Target, RNA polymerase subunit sigma-24 from Shewanella (possibly one domain of it): MQQAQIELWVLETQAGSQQSFSALCHHFYPSAIGFAVKVAGDVNLAEDAVQEALLKLSRTIHKIQDPATINAWVFKLVRWQVLDLIKQQKHYQNIENIEVVAPISNDSDEVNANNSTDGFKALLAQIPLVEGQVLYLFYLQEFSITDIARILEVPIGTVKSRLFRARKMLKQQIEQEN
Starting binder, a minibinder of 78 residues: SKMTLLEKSKKFVKEAKKKGLSEKEFKKKFMEFLKEVFKERKKEKGEEFNKASLKGLEEENEKLAKFFAYILFGFPVD

Backbone model:
Amino acid sequence: MQQAQIELWVLETQAGSQQSFSALCHHFYPSAIGFAVKVAGDVNLAEDAVQEALLKLSRTIHKIQDPATINAWVFKLVRWQVLDLIKQQKHYQNIENIEVVAPISNDSDEVNANNSTDGFKALLAQIPLVEGQVLYLFYLQEFSITDIARILEVPIGTVKSRLFRARKMLKQQIEQEN
Amino acid sequence: SKMTLLEKSKKFVKEAKKKGLSEKEFKKKFMEFLKEVFKERKKEKGEEFNKASLKGLEEENEKLAKFFAYILFGFPVD
Repeated sequence: MQQAQIELWVLETQAGSQQSFSALCHHFYPSAIGFAVKVAGDVNLAEDAVQEALLKLSRTIHKIQDPATINAWVFKLVRWQVLDLIKQQKHYQNIENIEVVAPISNDSDEVNANNSTDGFKALLAQIPLVEGQVLYLFYLQEFSITDIARILEVPIGTVKSRLFRARKMLKQQIEQEN
Repeated sequence: SKMTLLEKSKKFVKEAKKKGLSEKEFKKKFMEFLKEVFKERKKEKGEEFNKASLKGLEEENEKLAKFFAYILFGFPVD
């Protein structure tokens, strides 16, 4: 999807187009779910959070002065909603202690359009959620380190160290499979 | 029964490390490798080759090549 088309949909939505807002939602939904799962570690909670984030987007989209910022804005809203829902659950599991059998139900083998993404997502499932978040944002969504720091609300140095640590983890996994 | 894309990619990366490829050589050869994997899958499934779909796949293959280059070589130095 070309960035220029996404920015046009933002402008049209600000001008009152419900059709353009629907297009924005359809565009962001798969990537927002993928990110929300990396924040929450729970597909059901992630789906609820994304729905709430898109609802908030409908109420706040006219505040966006530069349509180019829409991508980072959506992902920050998604993260906020995931964190809010987690706070509401008093029995939330420690995600780091759960060996989740790869999230098989959400693989895209049914859609044969993207062999490269299947490999990348499978690698991300092998590392902790925190490191997976920064790799997801940096390589799949192509956010700048500055935008990632804004989305995750951490210093730029923290983003860099998480990327470096994620690289180290994956390199070790590739080298140890003899 | 057949190797997944991830397994094929990991094998390619290991062999590239043994050969001592530069980052630029790795990216080029990995792109060629991914194109061949895609062609083989289309042949096996009997799907017609679609030019618009190929462009989209080339862009995703570039992302994957950059990602594995990052794993092998680290951050690009500015």

Every structure and every effect reported here was computed, not measured: the effects rest on how a structure prediction model scored each interface, and whether any of these designs binds in reality is unknown.

With the starting design as the reference, p.Leu64Glu and p.Phe67Arg were evaluated together for their effect on binding to the target, and the predicted call was unfavorable. Both positions lie on the binder's helix 3. In the reference, Leu64 lay against target Ser116 and Phe120, while Phe67 was buried among target Phe120, Leu123, Leu135, Tyr139 and Leu170. Neither new side chain was placed with confidence, so its contacts could not be read. A plausible reason is that two charged groups replaced two hydrophobic ones on a largely hydrophobic surface. The variant did not separate the two effects, and the starting design remained the reference.

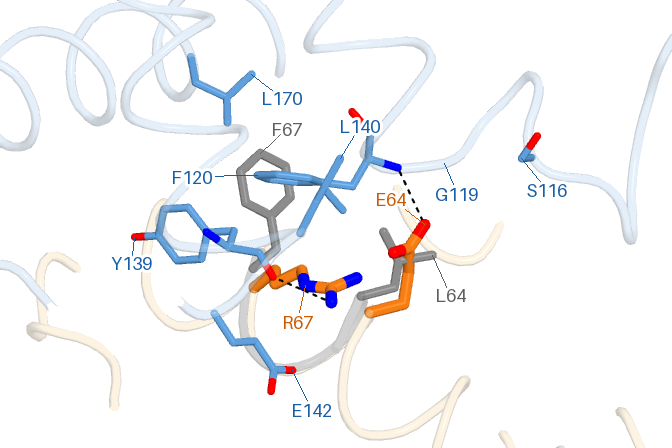
Close-up of p.Leu64Glu and p.Phe67Arg, with the old side chains in gray, the new ones in orange and target residues, including Phe120, Tyr139 and Leu170, in blue. The close-ups each come from a single predicted structure, whose polar contacts are dashed; the text goes by what most predictions agree on, which may be fewer bonds.

It was p.Phe68Tyr with p.Ala69Thr, both on helix 3 of the binder, whose consequences for binding were examined next: predicted binding improved by a wide margin. Phe68 had touched target Leu123 and Ile174, and Tyr68 kept both contacts. Residue 69 had no steady target contact before or after. Elsewhere, the binder's Leu6 gained target Gln126 and its Phe38 gained target Asn114, while Lys17 was no longer close to the like-charged target Lys171. These small shifts did not obviously account for so large a gain, and the two replacements were not tested apart. Both were carried into the new reference.

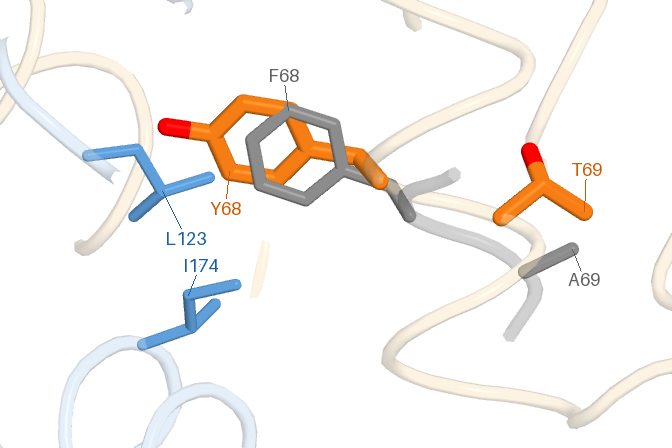
Close-up of p.Phe68Tyr and p.Ala69Thr beside target Leu123 and Ile174.

Together, p.Phe67Val and p.Leu72Phe, also on helix 3, greatly weakened predicted binding to the target. Phe67 had reached target Phe120, Leu123, Leu124, Leu135, Tyr139 and Leu170; Val67 kept only Phe120 and Tyr139. Phe72 held the contacts of Leu72 with target Ile174 and Glu175 and added Lys171. The likeliest reason is that valine was too small to fill the space left by phenylalanine, although the share owed to Phe72 remained unknown. The reference was unchanged.

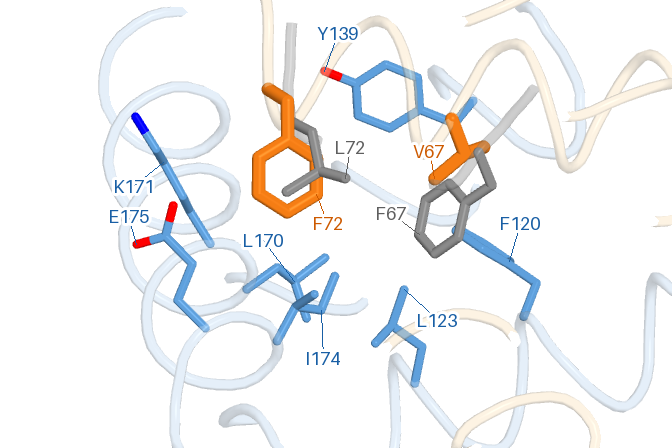
Close-up of p.Phe67Val and p.Leu72Phe, with target residues including Phe120, Leu123, Tyr139 and Ile174.

Once p.Asn61His, p.Lys66Glu and p.Phe75Ile were made, the predicted interaction with the target was preserved, about as in the reference. On helix 3, Asn61 had hydrogen-bonded to target Ser116, and His61 made only slight contact there. Lys66 had grazed target Tyr139; with Glu66 in place, the binder's backbone at that position hydrogen-bonded to the same residue. Residue 75, in the C-terminal loop, had no steady target contact either way. One polar contact lost and another gained may have roughly offset each other. None of the three replacements was kept.

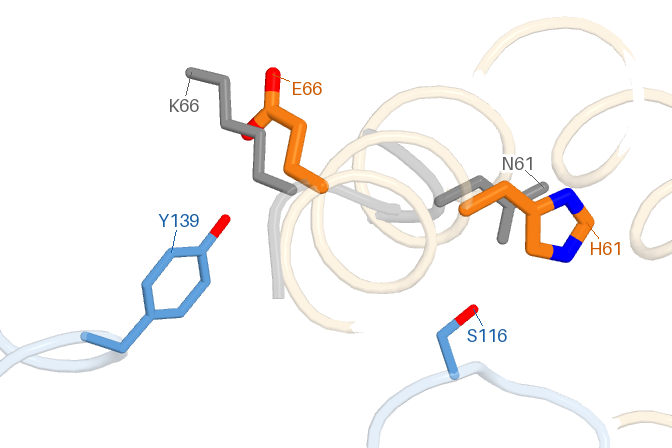
Close-up of p.Asn61His and p.Lys66Glu beside target Ser116 and Tyr139.

The predicted interface score for p.Lys17Arg against the target was about equal to that of the reference. Lys17, on helix 1 of the binder, formed a salt bridge with target Glu175, and Arg17 formed it too, though it also sat close to the like-charged target Lys171. Both side chains are positively charged, which probably explains why the exchange mattered so little. Lys17 was retained.

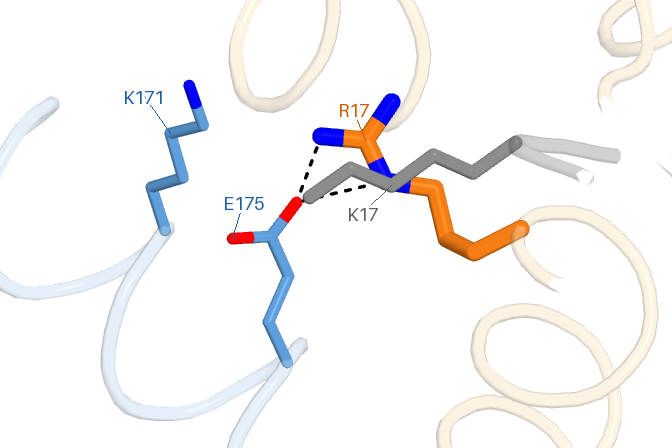
Close-up of p.Lys17Arg with target Lys171 and Glu175.

As far as binding the target went, p.Glu60Lys was predicted to be roughly neutral. Glu60, at the start of the contacting stretch of helix 3, only grazed target Asn115 and Ser116, and Lys60 only grazed Ser116 and Thr117. The hydrogen bond from the binder's Lys45 to target Asn114 was lost, at no evident cost. With so little contact on either side of the exchange, even a reversal of charge seemed to count for little. The reference again stood.

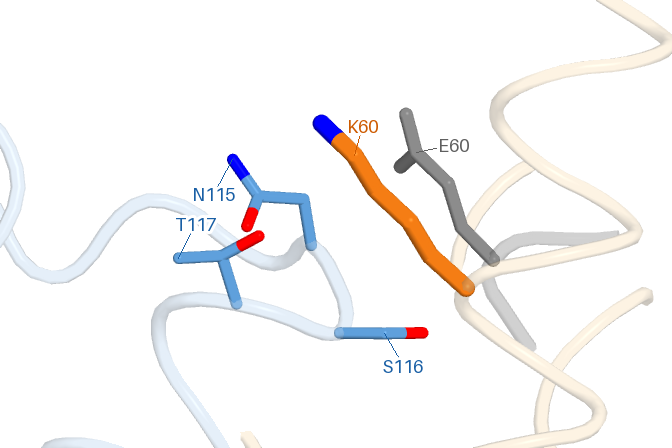
Close-up of p.Glu60Lys with target Asn115, Ser116 and Thr117.

The replacements p.Leu5Met, p.Lys45Val and p.Leu64Ile were evaluated together for their effect on binding to the target, and the predicted call was strongly unfavorable. On helix 1, Met5 settled on target Gly119, which Leu5 had only grazed. On helix 2, Val45 lost the hydrogen bond of Lys45 to target Asn114. On helix 3, Leu64 had covered target Ser116, Gly119 and Phe120, whereas Ile64 met Ser116 and Thr117. The loss of the hydrophobic contact with Phe120 may have contributed, but the three effects were not separated. The reference kept all three original residues.

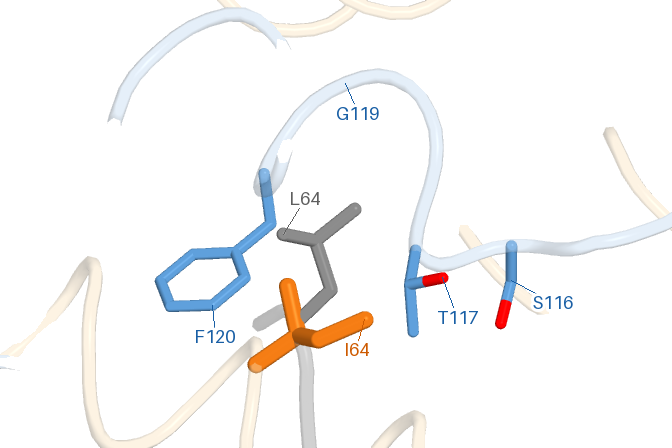
Close-up of p.Leu64Ile with target Ser116, Thr117, Gly119 and Phe120.

It was p.Phe67Leu alone whose consequences for binding were followed next: predicted binding improved. Phe67 had touched target Phe120, Leu123, Leu124, Leu135, Tyr139 and Leu170; Leu67 kept Phe120, Leu123, Leu135 and Tyr139. Contact was therefore lost, not gained, at the position itself. Leucine may simply have suited the size of this hydrophobic site better than the bulkier ring. On helix 1 of the binder, Lys14 exchanged target Glu177 for Glu175 and the backbone of Gln176. As the only replacement made, p.Phe67Leu could be credited with the gain, and it entered the reference.

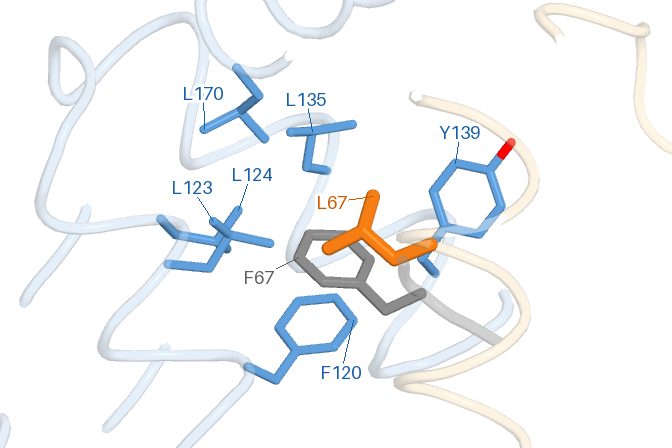
Close-up of p.Phe67Leu with target residues including Phe120, Leu123, Leu135 and Tyr139.

In combination, p.Leu5Tyr, p.Val13Tyr and p.Tyr70Trp greatly weakened predicted binding to the target. Tyr5 made only slight contact, as Leu5 had. Tyr13, on helix 1, kept target Ile174 and added a hydrogen bond to target Glu175. On helix 3, Trp70 still lay against target Tyr139 and Arg167 and added Leu135 and Leu163, but lost the side-chain hydrogen bond of Tyr70 to the backbone of Leu163. The binder also shifted on the target, possibly because three larger side chains needed more room. No single replacement could be blamed, and all three were dropped.

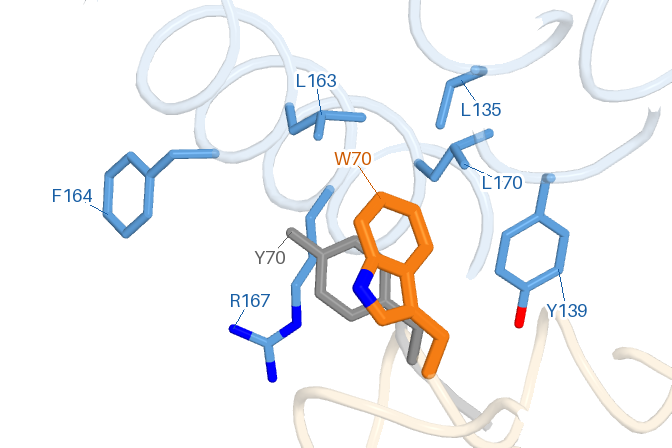
Close-up of p.Tyr70Trp with target residues including Leu135, Tyr139, Leu163 and Arg167.

Once p.Lys63Leu and p.Leu67Phe were made, the predicted interaction with the target was badly undermined. On helix 3, Lys63 had hydrogen-bonded to the backbone of target Leu140 and lain against that residue; Leu63 turned to target Phe120 instead. Phe67 regained target Leu170 and touched Leu140, but lost Leu123 and Leu135, and the binder shifted. Apart from Leu63, this variant matched the earlier reference with Phe67, which had trailed by a smaller margin. That comparison suggested that losing the polar, charged Lys63 added to the harm. The reference retained Lys63 and Leu67.

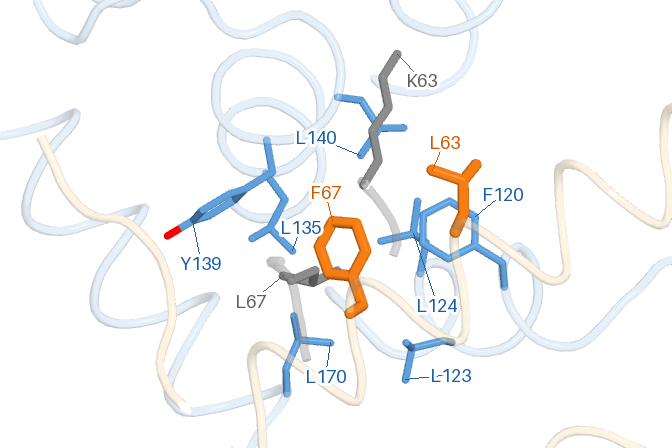
Close-up of p.Lys63Leu and p.Leu67Phe with target residues including Phe120, Leu123, Tyr139 and Leu140.

The predicted interface score for p.Leu57Gln, p.Tyr70Asp and p.Asp78Glu together was better than that of the reference. Gln57, on helix 3, had no steady target contact, like Leu57 before it, and Glu78, at the C-terminal end, only grazed target Lys160. The visible change was at residue 70: Tyr70 had touched target Tyr139 and Arg167 and hydrogen-bonded to the backbone of Leu163, while Asp70 kept Tyr139 alone, now with a hydrogen bond. On helix 1, Lys10 gained a salt bridge with target Glu177. A small acidic group may have suited a site beside a tyrosine hydroxyl and near a basic arginine, but the gain belonged to the set. All three replacements joined the reference.

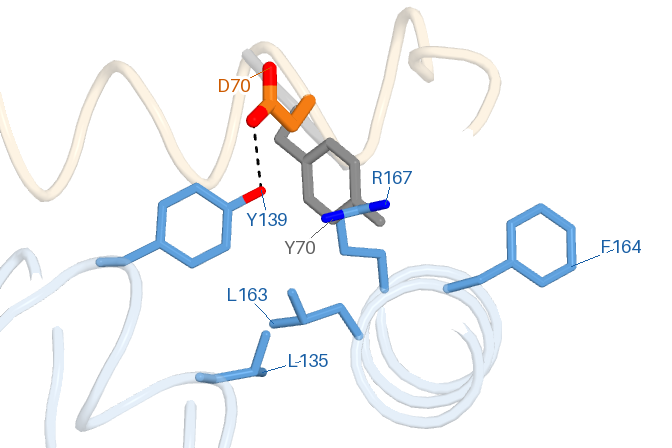
Close-up of p.Tyr70Asp with target residues including Tyr139, Leu163 and Arg167.

As far as binding the target went, p.Glu62Tyr, p.Leu64Glu and p.Leu67Arg together were predicted to be strongly detrimental. Residue 62 had no steady target contact before or after. Glu64 lay against target Gly119 and Phe120 and hydrogen-bonded to the backbone of Phe120; Arg67 kept Phe120 and Tyr139, hydrogen-bonded to the backbone of Tyr139 and lost Leu123. The binder adopted a different pose, so these contacts did not compare like with like. Placing two charges where leucines had met hydrophobic residues probably disfavored the original arrangement. The reference did not change.

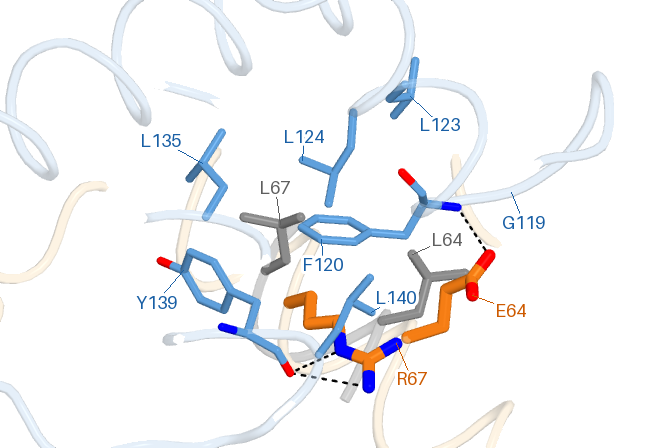
Close-up of p.Leu64Glu and p.Leu67Arg with target residues including Phe120, Leu123, Tyr139 and Leu140.

The replacements p.Ser53Ala, p.Leu67Arg and p.Phe75Leu were evaluated together for their effect on binding to the target, and the predicted call was unfavorable. Residue 53 had no steady target contact either way, and Leu75 lay against target Arg167, which Phe75 had only grazed. Arg67 again gave up target Leu123 and hydrogen-bonded to the backbone of Tyr139. The pose shifted: Asp70 gained a salt bridge with target Arg167, while Lys10 lost its own with Glu177. The new polar contacts apparently did not repay the lost hydrophobic one, though the three effects stayed entangled. The reference was kept.

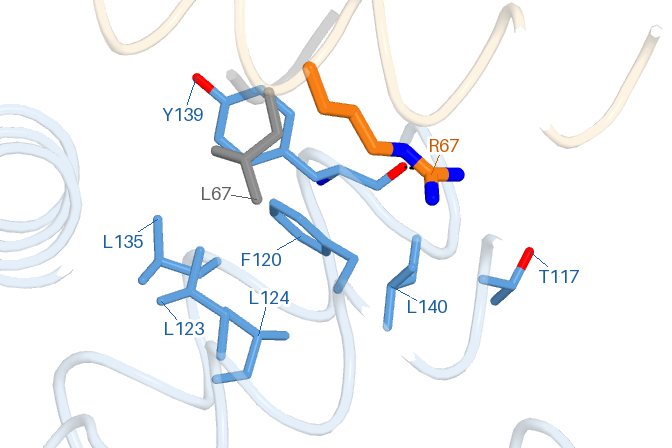
Close-up of p.Leu67Arg with target residues including Phe120, Leu123, Tyr139 and Leu140.

It was p.Leu64Glu by itself whose consequences for binding were assessed here: predicted binding worsened greatly. Leu64 had lain against target Ser116 and Phe120, and Glu64 could not be placed with confidence. With no other replacement present, the loss could be assigned to this one. Its probable cause was a negative charge in place of a hydrophobic side chain next to an aromatic ring. Leu64 stayed in the reference.

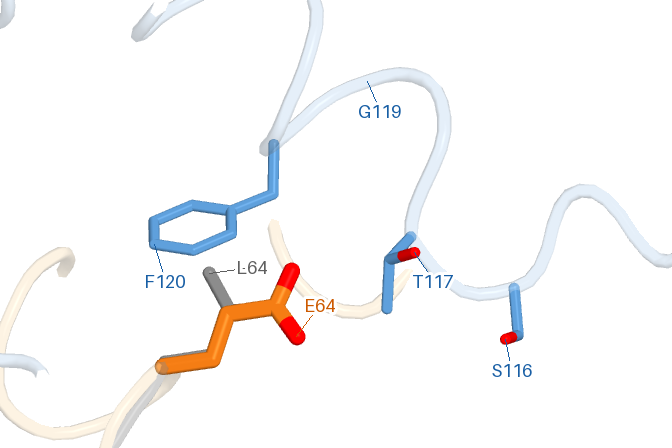
Close-up of p.Leu64Glu with target Ser116, Thr117, Gly119 and Phe120.

Paired, p.Leu67Arg and p.Glu78Asp weakened predicted binding to the target. Asp78 grazed target Lys160 just as Glu78 had. Arg67 once more kept target Phe120 and Tyr139, lost Leu123 and hydrogen-bonded to the backbone of Tyr139. The pose shifted, with salt bridges gained from Lys14 to target Glu177 and from Asp70 to target Arg167. Since residue 78 hardly changed its contacts, the charged Arg67 in a hydrophobic site was the likelier cause, though not a proven one. Neither replacement was adopted.

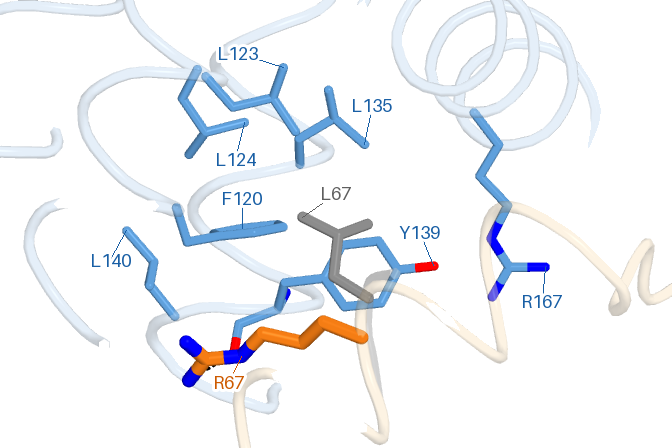
Close-up of p.Leu67Arg with target residues including Phe120, Leu123, Tyr139 and Arg167.

Once p.Thr4Val and p.Lys14Ala were made, the predicted interaction with the target was undermined. Thr4, in the N-terminal loop, had touched target Val111, and Val4 made no steady contact. Lys14, on helix 1, had lain against target Ile174 and hydrogen-bonded to the backbone of Glu177; Ala14 barely reached Glu177. The neighboring Lys10 also lost its salt bridge with Glu177. Removing the long, charged side chain of Lys14 probably contributed, but Val4 could not be excluded. The reference was unaltered.

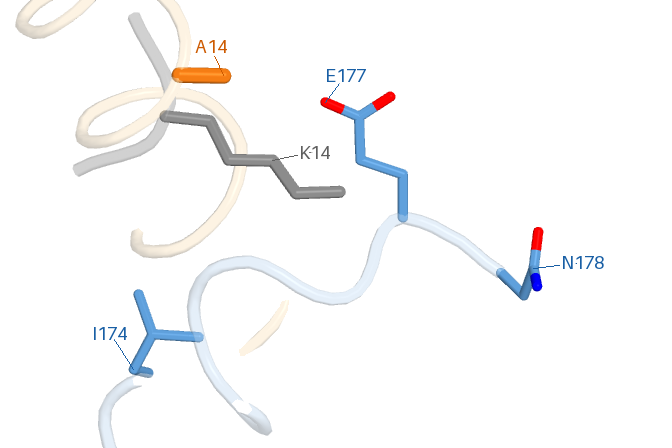
Close-up of p.Lys14Ala with target Ile174, Glu177 and Asn178.

The predicted interface score for p.Phe38Tyr with p.Leu64Glu was much worse than that of the reference. Phe38, on helix 2, had rested on target Asn114, Asn115 and Ser116, and Leu64 on target Ser116 and Phe120; neither new side chain was confidently placed. Glu64 alone had already been predicted to be very harmful, probably because of its charge, so the variant said little about Tyr38. Both original residues remained.

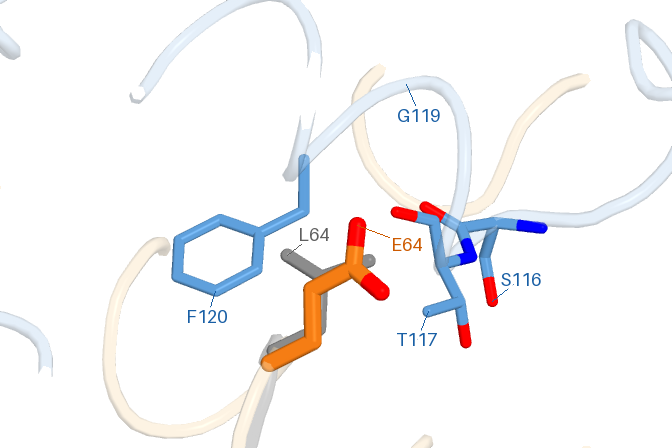
Close-up of p.Leu64Glu with target Ser116, Thr117, Gly119 and Phe120.

As far as binding the target went, p.Glu60Asp and p.Lys66Gln together were predicted to be detrimental. Glu60 had lain against target Asn115, whereas the shorter Asp60 hydrogen-bonded to target Thr117. Gln66 kept the contact of Lys66 with target Tyr139 but not its positive charge. Elsewhere, Lys10 lost its salt bridge with target Glu177 and its hydrogen bond to Gln126, which may have cost more than the local changes. The two replacements were not separated, and neither was carried forward.

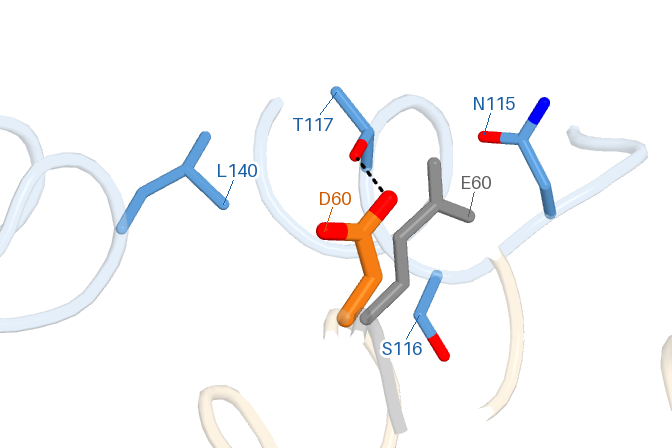
Close-up of p.Glu60Asp with target Asn115, Ser116, Thr117 and Leu140.

The best design overall was therefore the last reference, which carried p.Leu57Gln, p.Phe67Leu, p.Phe68Tyr, p.Ala69Thr, p.Tyr70Asp and p.Asp78Glu. It was predicted to bind far better than the starting design.

Final binder: SKMTLLEKSKKFVKEAKKKGLSEKEFKKKFMEFLKEVFKERKKEKGEEFNKASLKGQEEENEKLAKLYTDILFGFPVE

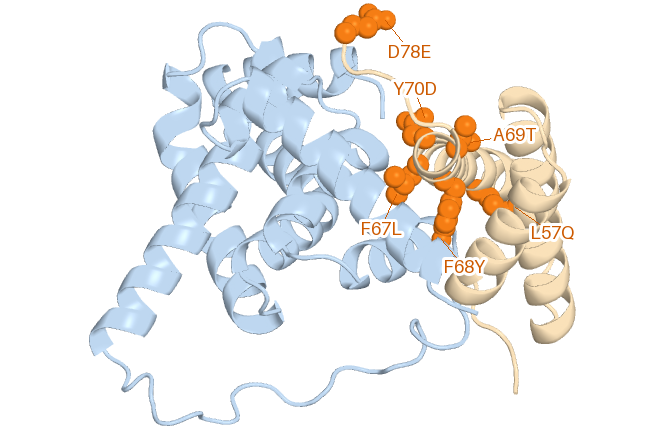
The whole final complex, with the target in pale blue, the binder in pale orange and the side chains that differ from the start as orange spheres.

Taken together, the predictions favored a binder whose helix 3 offered hydrophobic side chains to target Phe120, Leu123 and Tyr139. Position 64 called for leucine: glutamate alone was very costly, and isoleucine appeared only in a poor combination. Position 67 favored leucine, which improved on phenylalanine when tested alone; valine and arginine appeared only in losing combinations. Tyrosine at 68 and aspartate at 70 belonged to improved sets, so their individual value was likely but unproven, and tryptophan at 70 occurred only in a losing set.

Around this core, the predictions favored positive charge on helix 1 facing target Glu175 and Glu177. Lysine or arginine served at position 17, and lysine at positions 10 and 14 was best kept, although the evidence at 14 was shared with another replacement and 10 was never replaced. Lys63 also appeared worth keeping for its contact with target Leu140. Phe38 covered target Asn114, Asn115 and Ser116, but its own contribution was never isolated. Position 60 tolerated a reversal of charge in an earlier reference, so it seemed less demanding. The clearest thing to avoid was a charged side chain at 64, with arginine at 67 a probable second; new polar contacts there did not make up for the hydrophobic ones lost.